User: The target is beta-hydroxyacyl-ACP dehydratase from an Elusimicrobiota bacterium: MALKPEDIPVQELLPHRWPAIMIDALLEACPERGVAAKTFRRQDYGLDGDAVCESALVECVAQTTAAFFGYNCRSKPGGSGLGFLAGLSSFSFSRRARVNEPLVIEAQVIRALGPMFIVKGRVLAGQESVAEGEIKIYLQNEKV

The starting design is a 63-residue minibinder: SEERKTYEEKNGDVSVTMTLYKENGIRKLDELVIIKGPVPYVAVIPYKDENGEMRLLITEIPQ

Co-folded model of the target and the binder:
Amino acid sequence: MALKPEDIPVQELLPHRWPAIMIDALLEACPERGVAAKTFRRQDYGLDGDAVCESALVECVAQTTAAFFGYNCRSKPGGSGLGFLAGLSSFSFSRRARVNEPLVIEAQVIRALGPMFIVKGRVLAGQESVAEGEIKIYLQNEKV
Amino acid sequence: SEERKTYEEKNGDVSVTMTLYKENGIRKLDELVIIKGPVPYVAVIPYKDENGEMRLLITEIPQ
């Protein structure tokens, strides 16, 4: 029986470390969906004063995606195995998130076509959606 | 009228172009990341430099 995602430190799911890591925990994971938690603190990168920069939230979605991919690949030998060739992100924002505001990051694969994945992302503060968008990722699966 | 700011940053094998703008009153961000090599992970993190200008920190995550 596999460990639940919230029982696995994010450092075991991602190679990212402070100040580059932008999620605190992976809360849920299944083959095509992940949910993560992040609360920005004053010492974190990604801030403009007490506000969270828009691109930091995009990075949260990207790392949530990488984290649930990593969770689903834990039994595979050889580490992560993912090679990124390009990423194209398009997001809309209703407001900026704030320091000390608990955030929930949702990432859902909505299309997988060969080396391309389209991931829908959403960042929630309580019930409020503060950011929504898509990341189109091209992965290199050549490593023979 | 639309406000549009474009940021371009490079670090090693990684290049990033990011555009922040408004469209019909909605704040939007478009970002393109291109990686020219077998780099397993990259992080793109906004920060303010010493002049108060927004920049993008591009870090390659080894392994």
């Amino acid at each position: 029986m596999a460990l639940k995602p919230e029982d696995i430190p994010v450092q075991e799911l991602l190679p990212h470390r402070w100040p580059a890591i932008m999620i605190d925990a992976l809360l849920e994971a299944c083959p095509e969906r992940g949910v993560a938690a992040k609360t920005f603190r004053r010492q974190d990168y990604g801030l403009d004063g007490d506000a969270v920069c828009e691109s930091a939230l995009v990075e949260c979605v990207a790392q949530t995606t990488a984290a649930f991919f990593g969770y689903n690949c834990r039994s595979k030998p050889g580490g992560s195995g993912l090679g990124f060739l390009a990423g194209l992100s398009s997001f809309s924002f209703s407001r900026r998130a704030r320091v000390n505001e608990p955030l929930v990051i949702e990432a859902q694969v909505i299309r997988a076509l060969g080396p391309m994945f389209i991931v829908k992302g959403r960042v929630l503060a309580g019930q409020e959606s503060v950011a929504e968008g898509e990341i189109k990722i091209y992965l290199q699966n050549e490593k023979v | 009228s639309e406000e549009r700011k474009t940021y371009e940053e490079k670090n090693g094998d990684v290049s990033v172009t990011m555009t922040l703008y408004k469209e019909n009153g909605i704040r939007k961000l478009d970002e393109l990341v291109i990686i020219k090599g077998p780099v397993p992970y990259v992080a793109v993190i906004p920060y303010k430099d010493e002049n108060g200008e927004m920049r993008l920190l591009i870090t390659e995550i080894p392994q």

Where does it sit?

Model: Binder strand 3 pairs with the target's backbone from Leu85 to Phe93, beside the helix carrying target Glu54 and Glu59. Strands 4 and 5 reach the loops around target His16 and Tyr45. None of these binders has been made or tested; all structures and outcomes are computed.

User: True or false: T59V weakens binding.

Model: False, predicted binding is stronger, and this mutant becomes the baseline. On strand 5, threonine only grazes target Ala20, whereas the similarly sized, nonpolar valine rests against it, probably a better match for a methyl group. Binder Tyr41 also gains a hydrogen bond to the backbone of target Leu82.

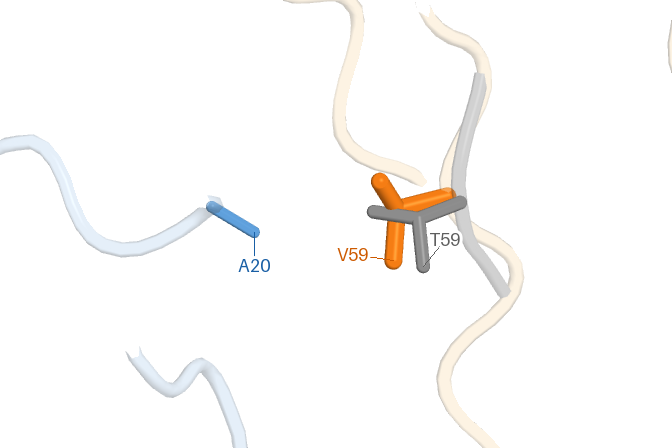
T59V beside target Ala20, with the old side chain gray, the new one orange and the target blue. Only one of the repeated predictions is pictured each time, with dashes for its possible hydrogen bonds; only those that persist from model to model count as bonds in the text.

User: Is the V42W, V44Q mutant worse at binding than the baseline?

Model: Yes, it is predicted to be worse. On strand 4, Trp42 reaches target Phe84 and Leu85, but position 44 loses its backbone hydrogen bond to target Glu59, and binder Pro40 loses its own to Phe84. The larger side chains may displace the strand, though either could be responsible.

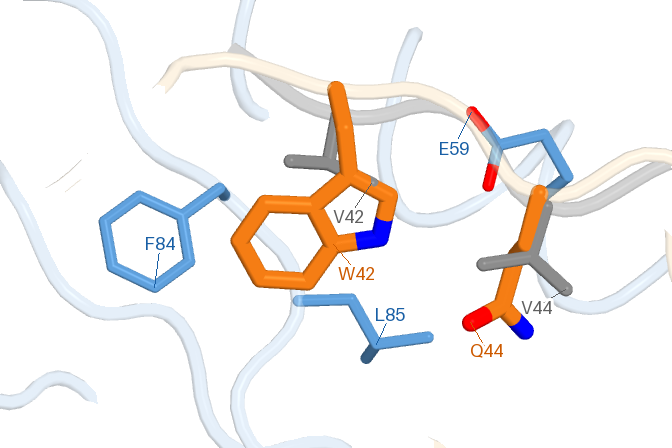
V42W and V44Q with target Glu59, Phe84 and Leu85.

User: Is binding preserved, improved, or reduced following D30E?

Model: Preserved in the prediction, so the baseline stays. Asp30 on strand 3 hydrogen-bonds to target Ser90, while the longer glutamate merely brushes it, suggesting that this bond contributes little.

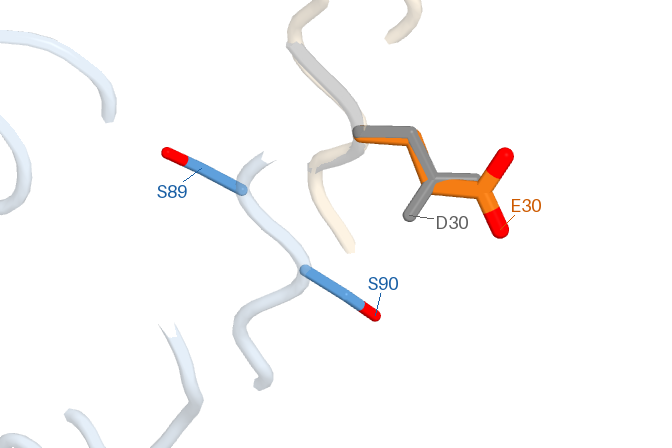
D30E near target Ser89 and Ser90.

User: True or false: I61Y makes a weaker binder.

Model: False, it is modelled as stronger and joins the baseline. Tyrosine keeps isoleucine's packing from strand 5 against target Pro15 and His16, and adds a hydrogen bond to the backbone of target Arg17. Binder Ile35 and Val42 also gain backbone hydrogen bonds to target Leu85 and His16, respectively, so the benefit may be spread across the sheet.

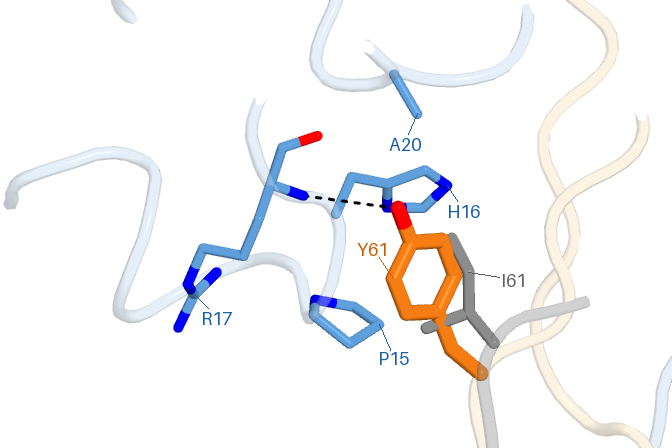
I61Y with target Pro15, His16, Arg17 and Ala20.

User: Does L32H bind worse than the baseline?

Model: No, the predictions are comparable, and leucine stays. Both side chains lie against target Leu88 from strand 3. Binder Val33 loses its packing with target Phe84, at no apparent cost.

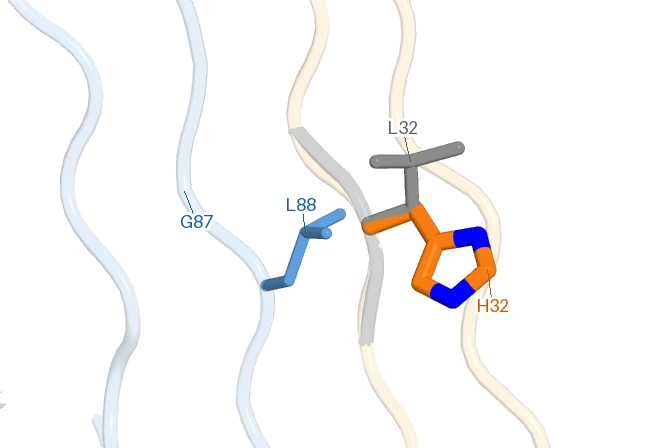
L32H beside target Gly87 and Leu88.

User: Does R27Q preserve, improve, or reduce binding?

Model: It preserves predicted binding and is not carried forward. Glutamine trades arginine's salt bridge with target Glu54 for packing against Glu54 and Phe93. Strand 3 keeps its backbone pairing with Phe93, so the charge seems dispensable.

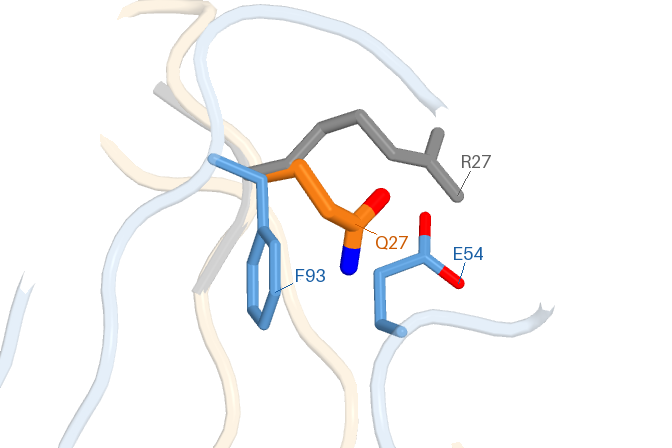
R27Q with target Glu54 and Phe93.

User: True or false: L29F weakens binding.

Model: True, computed binding is far weaker. Leu29 on strand 3 nestles among target Glu54, Ser55, Val58 and Phe93. Phenylalanine adds packing with target Phe91 but leaves Glu54, while binder Met54 and Val59 lose their hold on target Cys53 and Ala20. The ring is probably too bulky for this space between helix and strand.

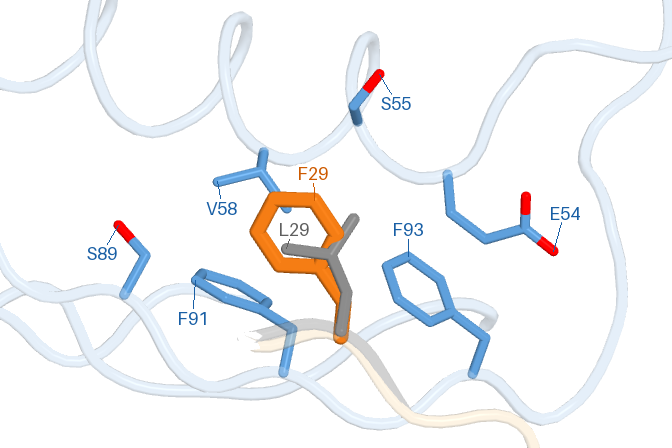
L29F among target Glu54, Ser55, Val58, Phe91 and Phe93.

User: Is the Y41T, A43L mutant worse than the baseline?

Model: Yes, far worse by prediction. On strand 4, Tyr41 covers target Pro15 and His16, while threonine keeps only His16. Leu43 presses against target Ala20 and Glu59, which alanine hardly reaches, and binder Val42 between them loses its hydrogen bond and packing. Lost aromatic surface, crowding or both could explain it.

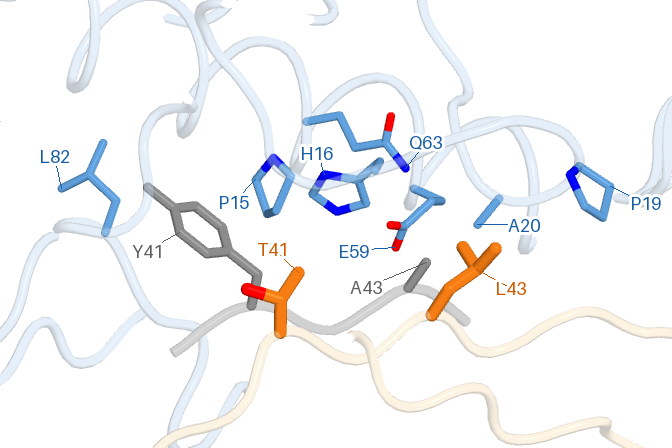
Y41T and A43L near target Pro15, His16, Ala20 and Glu59.

User: Is binding preserved, improved, or reduced with E31R and P40N together?

Model: Improved in the model, so both enter the baseline. Arg31 keeps strand 3's backbone bond to target Ser89 and forms a salt bridge with target Glu59, which glutamate might have repelled. Position 40 stays at the fringe of the interface, but its neighbor Tyr41 gains packing with target Leu14 and Ala66. Meanwhile, binder Val59 loses its packing with Ala20, and Tyr61 its bond to Arg17. Neither mutation can take the credit alone.

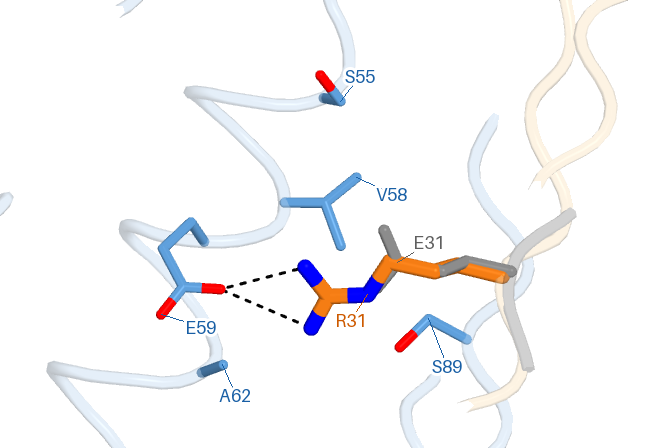
E31R with target Val58, Glu59, Ala62 and Ser89.

User: True or false: R31Q makes a weaker binder.

Model: False; predicted binding barely shifts, and arginine stays. Glutamine gives up the salt bridge with target Glu59 but keeps the backbone bond to target Ser89, while binder Val59 regains target Ala20. The bridge therefore looks optional.

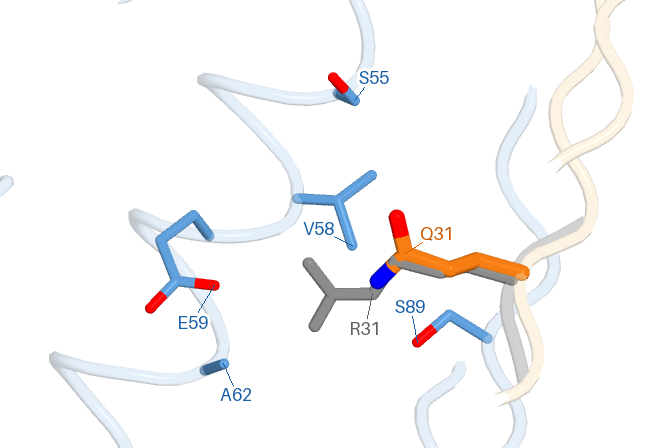
R31Q near target Glu59 and Ser89.

User: Is A43S worse at binding than the baseline?

Model: Yes, it is expected to be worse. Serine hydrogen-bonds to target His16 and Glu59, which alanine only skims, yet binder Val42 loses its backbone bond to His16. The new bonds may not repay that loss and the cost of stripping water from a hydroxyl.

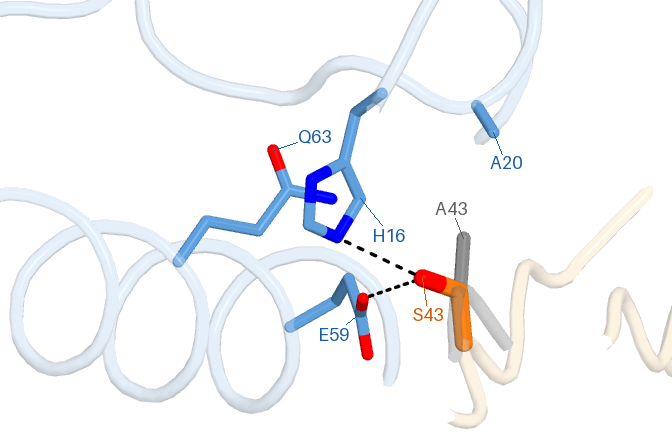
A43S among target His16, Ala20, Glu59 and Gln63.

User: Do V33I and Y61I together preserve, improve, or reduce binding?

Model: They reduce modelled binding. On strand 3, position 33 moves its packing from target Phe84 to Ala86. Ile61 still meets target Pro15 and His16, but binder Val42 loses its bond to His16 and its packing with Phe84. Undoing the favorable I61Y plausibly contributes, though the share of V33I is unknown.

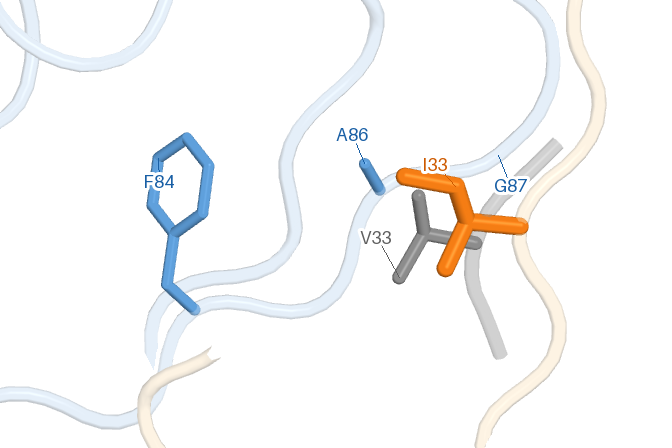
V33I beside target Phe84, Ala86 and Gly87.

User: True or false: Q63F weakens binding.

Model: False; computed binding is about the same, so glutamine stays. At the binder's C-terminus, it lightly touches target Gln140, whereas phenylalanine lies against target Gly83. Such a contact from a potentially mobile tail seems to add little.

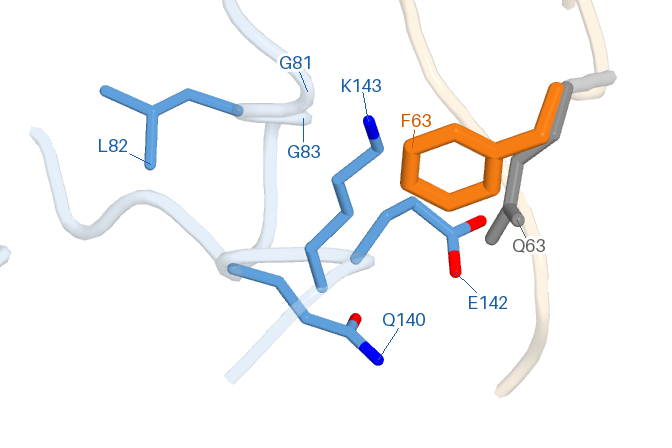
Q63F near target Gly83 and Gln140.

User: Does the V42A, I45F mutant bind worse than the baseline?

Model: Yes, the predicted drop is large. Ala42 lacks valine's packing with target Phe84 and its backbone bond to target His16. Further along strand 4, Phe45 keeps isoleucine's contacts with target Ala20, Met22 and Tyr45 but exchanges Glu59 for Pro19. A gap at one position or excess bulk at the other may unseat the strand.

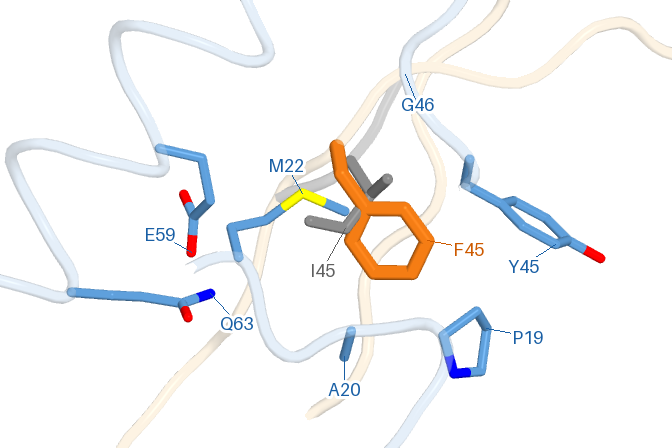
I45F among target Pro19, Ala20, Met22, Tyr45 and Glu59.

User: Is binding preserved, improved, or reduced following R31V?

Model: Reduced, according to the prediction. The salt bridge with target Glu59 disappears, but glutamine tolerates that loss. More tellingly, the backbone bond moves from target Ser89 to Leu88, and binder residues 28 to 30 rearrange their contacts around target Ser90. Short, branched valine may pull strand 3 out of alignment as it settles against Leu88.

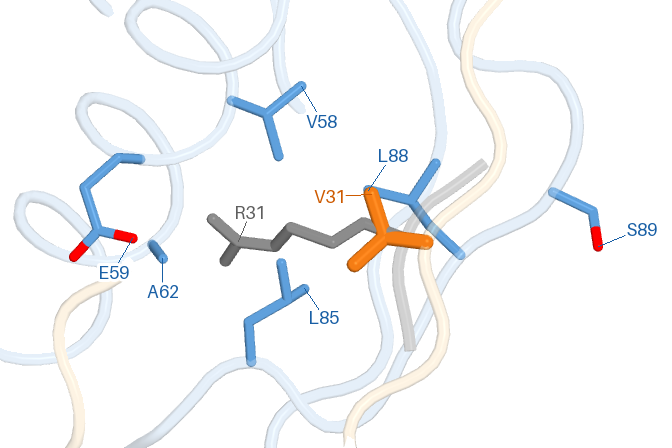
R31V with target Glu59, Leu88 and Ser89.

User: True or false: R31K makes a weaker binder.

Model: False; expected binding hardly changes, and the baseline stands. Lysine, also long and positive, retains both the salt bridge with target Glu59 and the backbone bond to target Ser89.

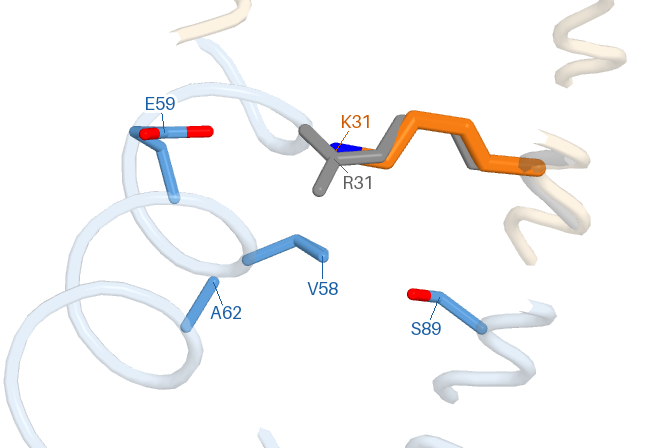
R31K with target Val58, Glu59, Ala62 and Ser89.

User: Which design comes out best overall?

Model: The one carrying T59V, I61Y, E31R and P40N, which has a confidently modelled interface and is predicted to bind far better than the start: SEERKTYEEKNGDVSVTMTLYKENGIRKLDRLVIIKGPVNYVAVIPYKDENGEMRLLIVEYPQ

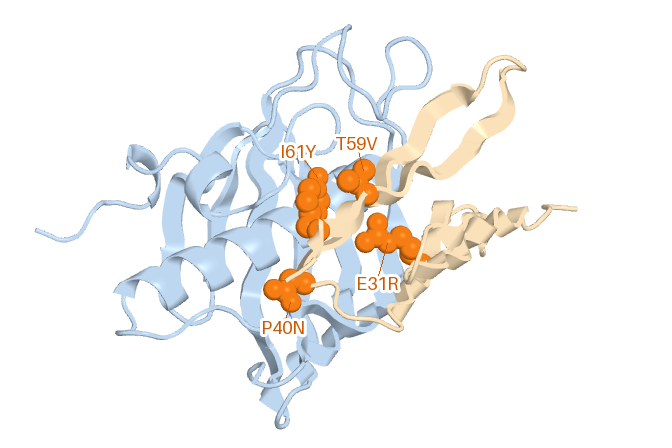
The final complex, with the target pale blue, the binder pale orange and the mutated side chains as orange spheres.

User: What does this target want from a binder?

Model: The predictions favor a strand whose backbone, at binder positions 27, 29, 31, 33 and 35, pairs with the target from Phe93 to Leu85. Position 29 suits leucine, tucked against the target helix. Position 31, near target Glu59, suits a long side chain without negative charge, with arginine, lysine and glutamine comparable.

Over target Pro15 and His16, the predictions favor tyrosine at binder position 61, with nonpolar valine at 59 and small alanine at 43 nearby. The best design also keeps binder Val33 and Val42 against target Phe84, Tyr41 against target Pro15, Val44 beside target Glu59, and Ile45 against target Met22, although these are only varied in double mutants. Binder positions 27, 30, 32 and 63 tolerate the replacements tried.

The predictions argue against phenylalanine at 29, valine at 31, serine at 43, and paired changes of size along strand 4. An added contact often fails to help when the backbone hydrogen bonds around it are disturbed.